# A helical minibinder for a phage terminase small subunit

The target was the phage terminase small subunit from Xanthomonas campestris pv. translucens, possibly just one domain of it. Its site combined a tryptophan-containing loop and the helix before it with the end of another helix nearby.

Target sequence: MVTKKKTSPSWIDVKAKLIDVDRAGLLDLLQDLYAASKDNQAFLHARFRLGGDVLKPYKTTIDRWLWPDLCKRQDTSVPKAKKAIADYKKAAGTAEGLAELMVFYCEQAAGFSNDVGLDDEGHYAALARMFEQALNTVASLPPAQRPALRSRLNAVRKACHNIGYGVGDAMDDLLAAQPDNDRA

Starting binder, 71 residues: DDSDEDIERFVRDLLELFIDYIKGDDDDNEYNYEEFRRRYRRIMRRNSGLSKESRHRIFRSVLYFIRKHLQ

Modelled complex:
Amino acid sequence: MVTKKKTSPSWIDVKAKLIDVDRAGLLDLLQDLYAASKDNQAFLHARFRLGGDVLKPYKTTIDRWLWPDLCKRQDTSVPKAKKAIADYKKAAGTAEGLAELMVFYCEQAAGFSNDVGLDDEGHYAALARMFEQALNTVASLPPAQRPALRSRLNAVRKACHNIGYGVGDAMDDLLAAQPDNDRA
Amino acid sequence: DDSDEDIERFVRDLLELFIDYIKGDDDDNEYNYEEFRRRYRRIMRRNSGLSKESRHRIFRSVLYFIRKHLQ
């Protein structure tokens, strides 16, 4: 059998190193990772429900990539904003937290377009898709939690009617397809 | 005429906004930028005599000037 060595490491290589590390060594490594990155801190805080608002670091990232600091020449990035939601999903991923982050994403993306204008077809396609995902995730929540989130999504829909790219019409259709979502 | 006066007012409001932001404390950039956005939205509402499209165009022109000459 002939094998070729991979050119870049993967989780399999890391796991092979970790197998021989004892519990104290694993805790030391986790502490080092916690100290090395705010993303790792946010992950562990969300996983273990530590602190007051575990969603805040994820909202900060969404906000950074959907309503960037134009004075500092920062760009938007749909993939990096979506990654914040994916990272929260891996860390804790409660339906309530995911719904909040998806609604927040929609609010920031629509707000940026309304506030400053943006000629980016991908931005608007992603907004419509996230709006659909937010509606579906809100529908999975206990009924008492749905109205506040649906009201915020309805405000996003209304804000998008002056954006173009068909986003407002798409959101109208998505909301109308939600017969259990009675938020006019 | 009223259109020129509206443009001058909006440009003046924007320049004040950008200058205050640039002079702000960088230690809390997230908070300062949230305040920038709140003030910008107020300025947009107060200048509704200009179309939204015109306000976006003027905003980008002032932003270009700020980036080139004041930072």
């Amino acid at each position: 059998m002939v094998t070729k060595k991979k050119t870049s490491p993967s989780w399999i290589d890391v796991k092979a190193k970790l197998i021989d590390v004892d519990r104290a060594g694993l805790l030391d490594l986790l502490q080092d990772l916690y100290a090395a990155s705010k993303d790792n801190q946010a992950f562990l805080h969300a996983r273990f429900r530590l602190g007051g608002d575990v969603l805040k670091p994820y909202k900060t990232t969404i906000d950074r990539w959907l309503w960037p600091d134009l004075c500092k020449r920062q760009d938007t990035s749909v993939p990096k904003a979506k990654k914040a939601i994916a990272d929260y999903k891996k860390a804790a991923g409660t339906a309530e937290g995911l719904a909040e982050l998806m609604v927040f994403y929609c609010e920031q993306a629509a707000g940026f377009s309304n506030d400053v204008g943006l000629d980016d077809e991908g931005h608007y396609a992603a907004l419509a898709r996230m709006f659909e995902q937010a509606l579906n995730t809100v529908a999975s929540l206990p009924p008492a939690q749905r109205p506040a989130l649906r009201s915020r999504l309805n405000a996003v829909r209304k804000a998008c009617h002056n954006i173009g790219y068909g986003v407002g019409d798409a959101m109208d259709d998505l909301l109308a397809a939600q017969p259990d979502n009675d938020r006019a | 005429d009223d259109s020129d006066e509206d443009i001058e007012r909006f440009v003046r409001d924007l320049l004040e906004l950008f200058i205050d932001y640039i002079k702000g404390d960088d230690d809390d950039n997230e908070y300062n930028y949230e305040e920038f956005r709140r003030r910008y939205r107020r300025i947009m509402r107060r200048n509704s005599g200009l179309s939204k499209e015109s306000r976006h165009r003027i905003f980008r022109s002032v932003l270009y000037f700020i980036r080139k000459h004041l930072q």

The binder's second and third helices faced the target's W67–R73 loop and N114–G117 stretch, while its first helix touched target D69 and C71. All structures and binding outcomes here were computed, not measured. Each step made one or more swaps in the running best, so a swapped residue is always the binder's.

## The loop and the helix end

The first step, Y33→A + H56→N + L63→Y, was predicted to underperform the running best by a wide margin. Binder Y33 had lain against target W67, P68 and D69, hydrogen-bonding to the loop's backbone. Binder H56 had bonded to the backbone of target N114 and D115, and binder L63 had rested on target L70 and C71. The variant had no reliable pose. Losing a ring or crowding the loop could each be costly, but the swaps could not be separated.

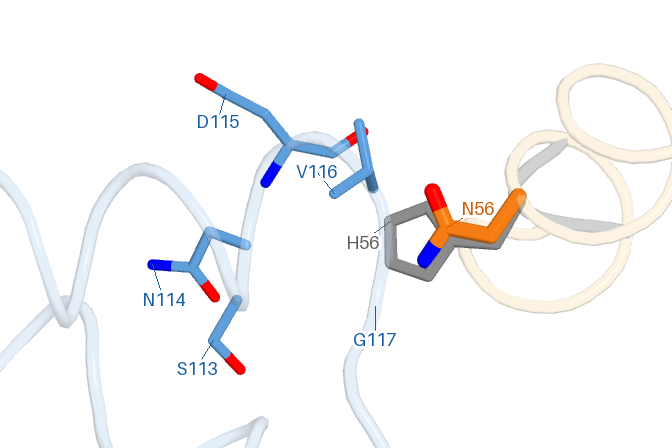
H56→N laid onto the earlier pose near target S113–G117, with the old side chain gray, the new one orange and target residues blue. Each close-up shows one of several predicted models, with close polar atoms joined by dashes; only those that persist from model to model count as bonds in the text.

K52→W, in helix 3, made a far worse predicted binder than the running best. The lysine had leaned on target N114 and hydrogen-bonded to it. Tryptophan replaced that flexible, charged chain with a rigid ring, but with no dependable pose, the contacts could not explain the size of the drop.

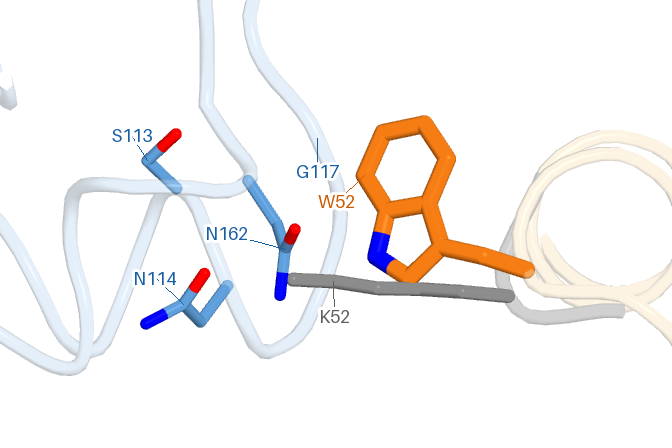
K52→W laid onto the earlier pose, beside target S113, N114, G117 and N162.

With R60→K, predicted affinity stayed flat. This helix 3 arginine had donated hydrogen bonds to the backbone of target V116 and G117. Lysine kept the G117 bond and lay against V116, apparently an adequate substitute. The starting design remained the running best.

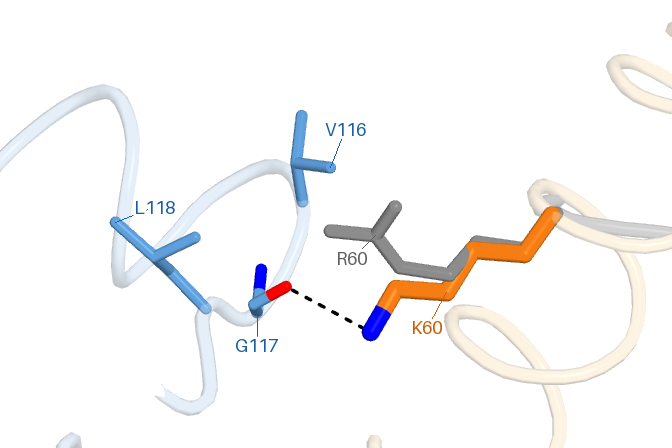
R60→K beside target V116, G117 and L118.

## The margins of the site

E30→Q, in helix 2, was predicted to preserve affinity. The glutamate had hydrogen-bonded to target T60, whereas the glutamine found no lasting partner. Binder E34 also ceased to sit near the like-charged target D63. Either the bond mattered little or the two changes offset each other.

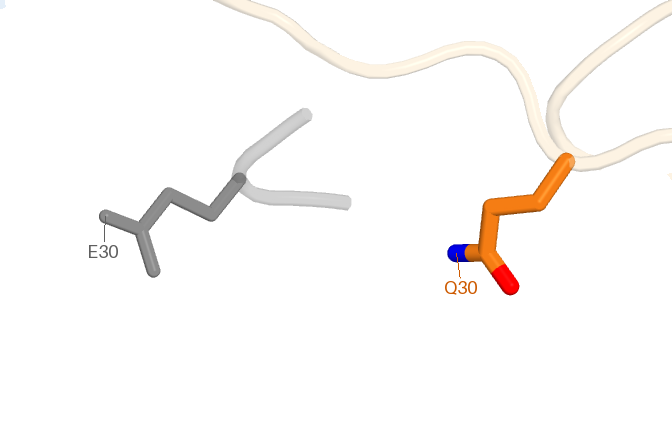
E30→Q with the old binder laid onto the new pose and no target residue close enough to draw.

The affinity of R41→H + H56→S + Q71→V was estimated to be far lower than that of the running best. Binder R41, in helix 2, had formed a salt bridge with target D115, binder H56 had covered target D115–G117, and the binder's terminal Q71 had touched target C71. No trustworthy pose emerged. Disturbing both neighbours of target D115 may have hurt, though no swap could be singled out.

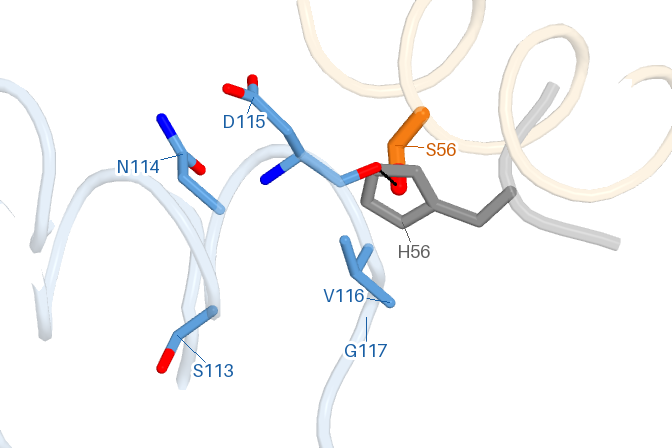
H56→S beside target S113–G117.

With I66→V in place, the target was engaged about as well as by the running best in the prediction. Neither side chain at this helix 3 position made steady contact with the target, so dropping a methyl group presumably cost little. Binder K52 gained a hydrogen bond to the backbone of target N162, without evident benefit.

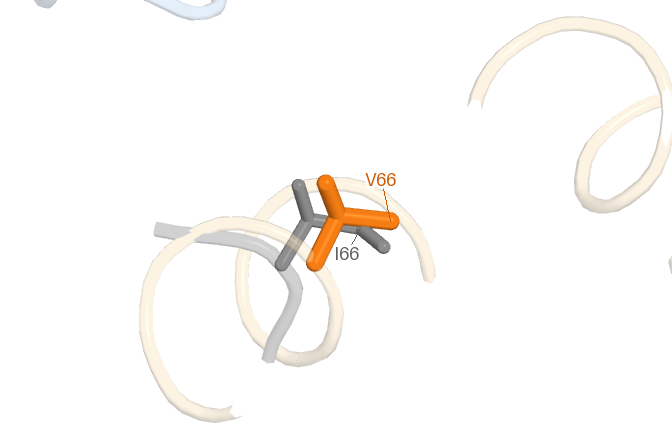
I66→V, with no target residue close enough to draw.

Predicted binding of Q71→I paralleled the running best. The glutamine had rested on target C71, which the isoleucine only grazed, and binder E30 lost its bond to target T60. Extra hydrophobicity at the chain's end seemed to find little to bury against.

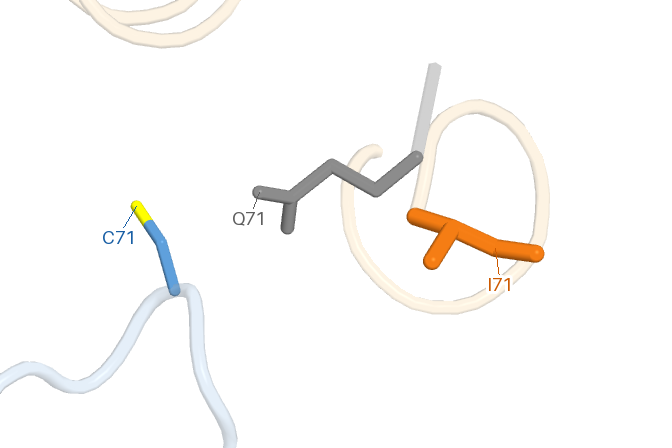
Q71→I beside target C71.

## The faces of helices 3 and 2

K52→E + F59→L + R60→Y made a worse predicted binder than the running best. These helix 3 swaps reversed the charge beside target N114, removed the phenyl ring spanning target L70 and V116, and replaced the arginine bonded to the backbone of target V116 and G117. The pose was too uncertain to read, leaving each swap's share unknown. The starting design still stood.

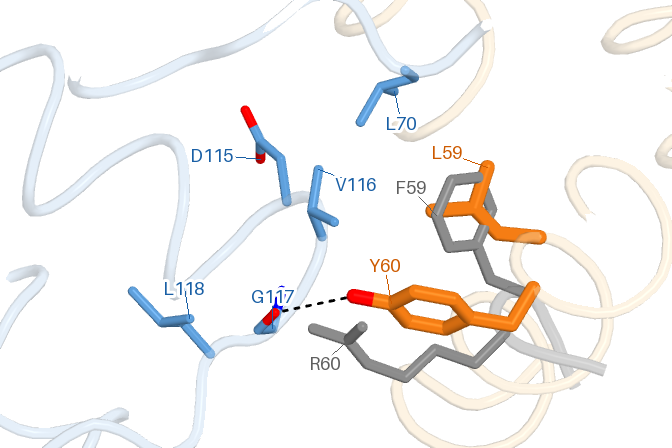
R60→Y and F59→L near target L70 and D115–L118.

With E34→D + M44→V, predicted affinity went up, and both helix 2 swaps were carried forward. Binder D34 still sat near the like-charged target D63, and binder V44 skimmed target D115 much as the methionine had. The changes lay elsewhere: binder E30, F36 and R37 settled against target T60, W67 and D63, respectively, while binder H56 and R67 each lost a backbone hydrogen bond. The shorter side chains may have let helix 2 seat more closely, but neither was tested alone.

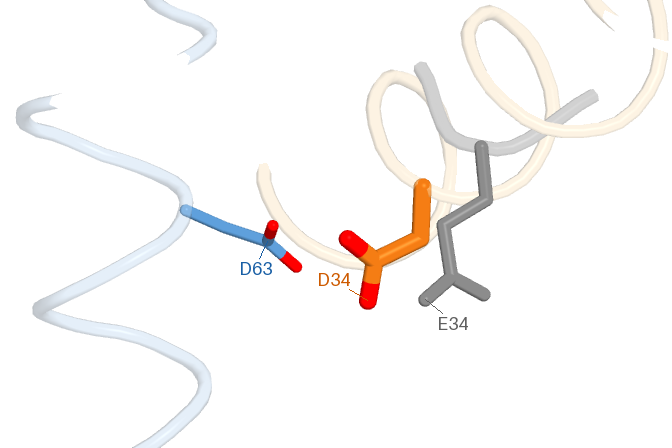
E34→D beside target D63.

R41→Q + K52→V was predicted to lower affinity. Binder R41 by now only brushed target W67, Q108 and D115, and glutamine kept just a slight touch on D115. Binder K52 had lain along target N114 and N162, bonding to the latter's backbone, whereas valine scarcely reached N162. Binder E30, F36 and H56 also lost packing. Lost reach at position 52 is a plausible cause, although the pair also removed positive charge facing an acidic patch.

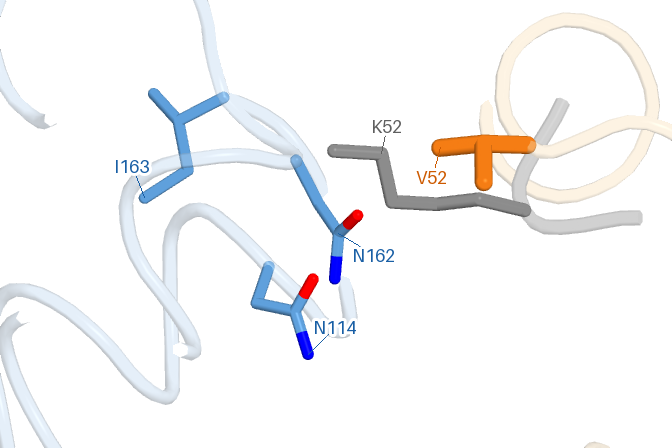
K52→V near target N114, N162 and I163.

## Rings and polar groups along the loop and helix end

The affinity of Y33→F was estimated to be higher than that of the running best, and the swap was kept. Phenylalanine preserved the helix 2 ring's packing on target W67, P68 and D69 but gave up the hydrogen bond to the P68 backbone. Binder F59 also slipped off target L70. The ring seems to be what this spot wanted, and the hydroxyl's bond may not have repaid the cost of stripping its water.

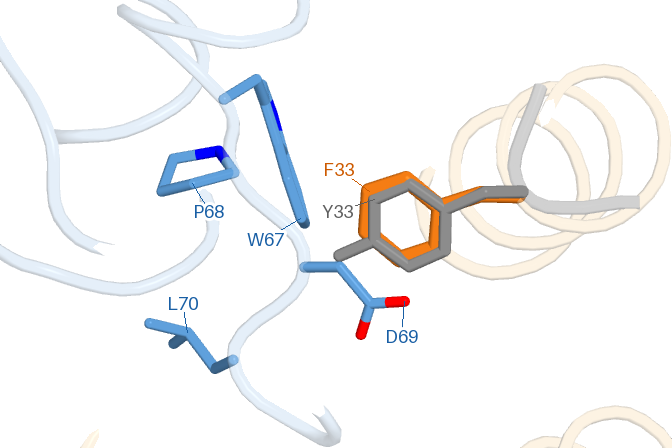
Y33→F against target W67, P68, D69 and L70.

With R41→H + H56→T + R60→Y in place, the modelled target was engaged better than by the running best, and all three were carried forward. Binder H41 packed against target D115 and hydrogen-bonded to it, where arginine had been marginal. Binder T56 gave up the histidine's broad packing and its bond to target N114 for a bond to the V116 backbone. Binder Y60 kept the backbone bond to target G117 and added packing on target L70 and V116. Meanwhile binder Y40 reached target V116, and binder K52 traded its bonds to target N114 and N162 for one to the S113 backbone.

The smaller threonine may have made room for the tyrosine, though no swap was isolated. R41→H and R60→Y had both appeared in losing combinations, so those losses said little about either alone.

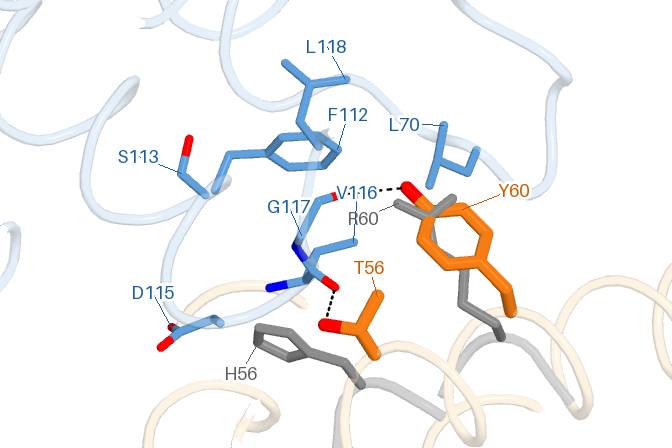
H56→T and R60→Y among target L70, F112, S113 and D115–L118.

Predicted binding of H41→K paralleled the running best. The histidine's hydrogen bond and packing on target D115 dwindled to a glancing lysine contact, while binder N29 and T56 gained packing on target K72 and V116, respectively. A positive charge near the aspartate brought no evident advantage, and histidine stayed.

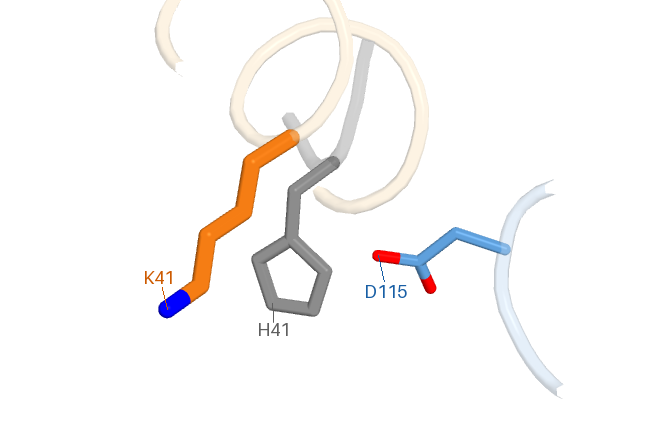
H41→K beside target D115.

Y40→L made a better predicted binder and became the running best. This helix 2 tyrosine had contacted target W67, D115 and V116 and bonded to the D115 backbone. Leucine kept only the packing on W67 and D115. Around it, binder F36 met target C71, binder T56 met target G117, and binder F59 regained target L70, although binder E30 and R37 lost hydrogen bonds. The smaller hydrophobe probably allowed its neighbours to close in.

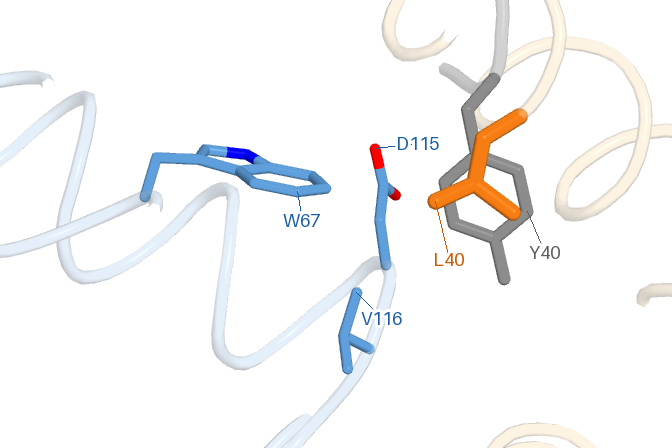
Y40→L among target W67, D115 and V116.

## The ends and middle of the binding face

With K52→W + R67→L, both in helix 3, predicted affinity stayed flat. Tryptophan kept the lysine's bond to the backbone of target S113 and moved from target N114 onto Y124 and I163–Y165. Leucine touched target C71 and R73, removing the arginine's like-charge pairing with R73 but also its bond to the target L70 backbone. Binder E30 lost a salt bridge with target K56. Gains and losses may have cancelled.

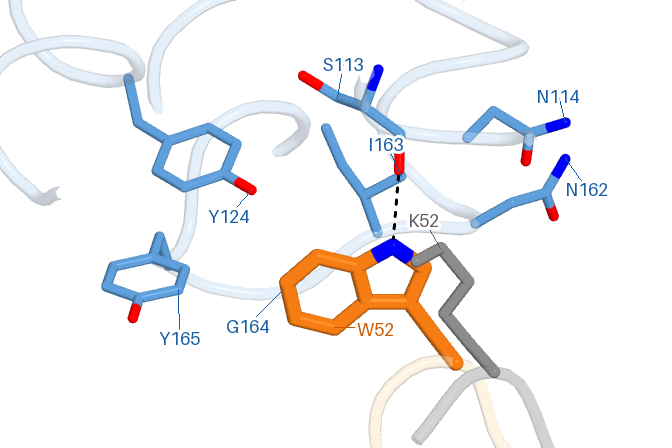
K52→W near target S113, N114, Y124 and N162–Y165.

K52→W alone was predicted to preserve affinity. The ring again bonded to the target S113 backbone and spread over target Y124 and N162–Y165, and the salt bridge from binder E30 again disappeared. The broader contact bought nothing, and the comparison suggested that R67→L had been roughly neutral too. Since K52→W had been very damaging in the starting design, its effect evidently depended on the surrounding residues. The lysine was retained.

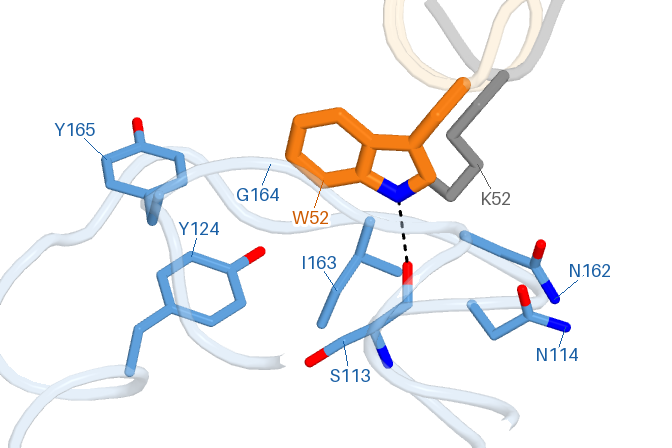
K52→W on its own, near target S113, N114, Y124 and N162–Y165.

The affinity of E30→V + L40→A + F59→M was estimated to be far lower than that of the running best. The swaps removed the salt bridge to target K56, most of the side chain on target W67 and D115, and the ring on target L70 and V116. No reliable pose remained. Because that salt bridge had just been lost without apparent harm, thinning the hydrophobic centre is the likelier cause, though unproven.

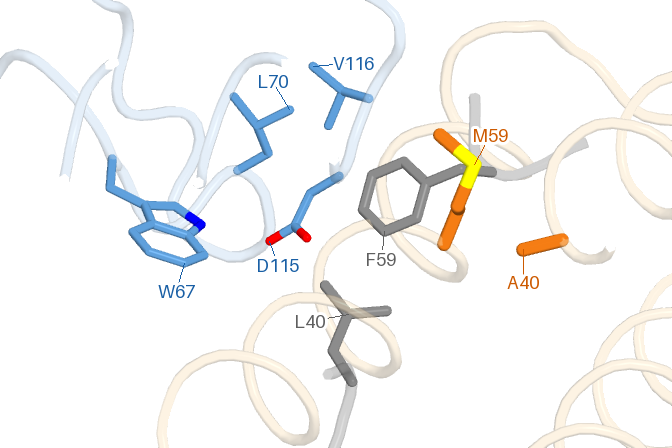
F59→M and L40→A near target W67, L70, D115 and V116.

With Q71→V in place, the target was predicted to be engaged as well as by the running best. The terminal glutamine had bonded to the backbone of target C71, while valine made no steady contact, and binder F36 also left C71. As with isoleucine, the terminus seemed to matter little. The swap was not kept.

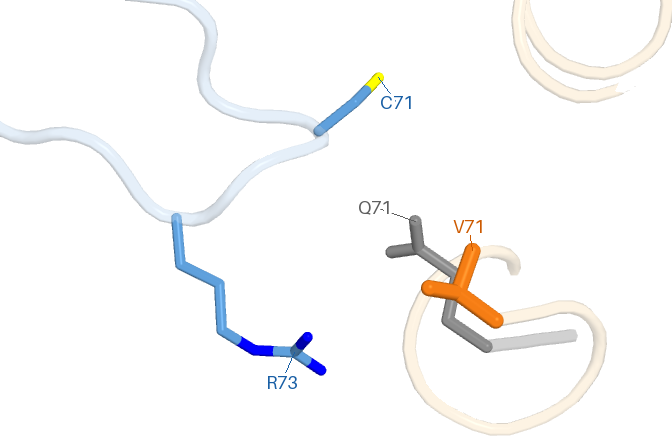
Q71→V near target C71 and R73.

## What this target wants from a binder

The best design overall carried Y33→F + E34→D + Y40→L + R41→H + M44→V + H56→T + R60→Y. It was predicted to bind far better than the starting design, with a confidently modelled interface.

Final sequence: DDSDEDIERFVRDLLELFIDYIKGDDDDNEYNFDEFRRRLHRIVRRNSGLSKESRTRIFYSVLYFIRKHLQ

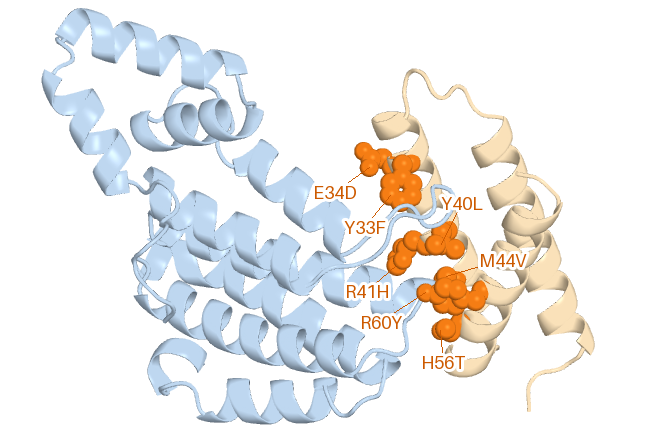
The whole final complex, with the target pale blue, the binder pale orange and side chains that differ from the start as orange spheres.

The predictions favor well-fitted hydrophobic cover over target W67, P68, L70 and V116. The clearest evidence was for phenylalanine at binder position 33 and leucine at 40, each preferred to tyrosine despite a lost hydrogen bond. Binder F59, Y60 and L63 completed that surface, with F18, Y21 and F36 against target C71, although none was isolated by a swap to show its own worth.

Around target D115–G117, the predictions favor binder H41, T56 and Y60 as a set, offering hydrogen bonds to the aspartate and the nearby backbone. The shorter binder D34 and V44 were likewise favored as a pair. Binder R37 kept a salt bridge with target D63 but was never varied. Lysine was the safest choice at binder position 52, while positions 30, 66 and 71 tolerated the single swaps tried.

The predictions argue against combinations that strip binder position 33 or 40 to alanine, replace the ring at 59, or put a short or acidic residue at 52. They also gave no reward for simply adding hydrophobic groups at the rim.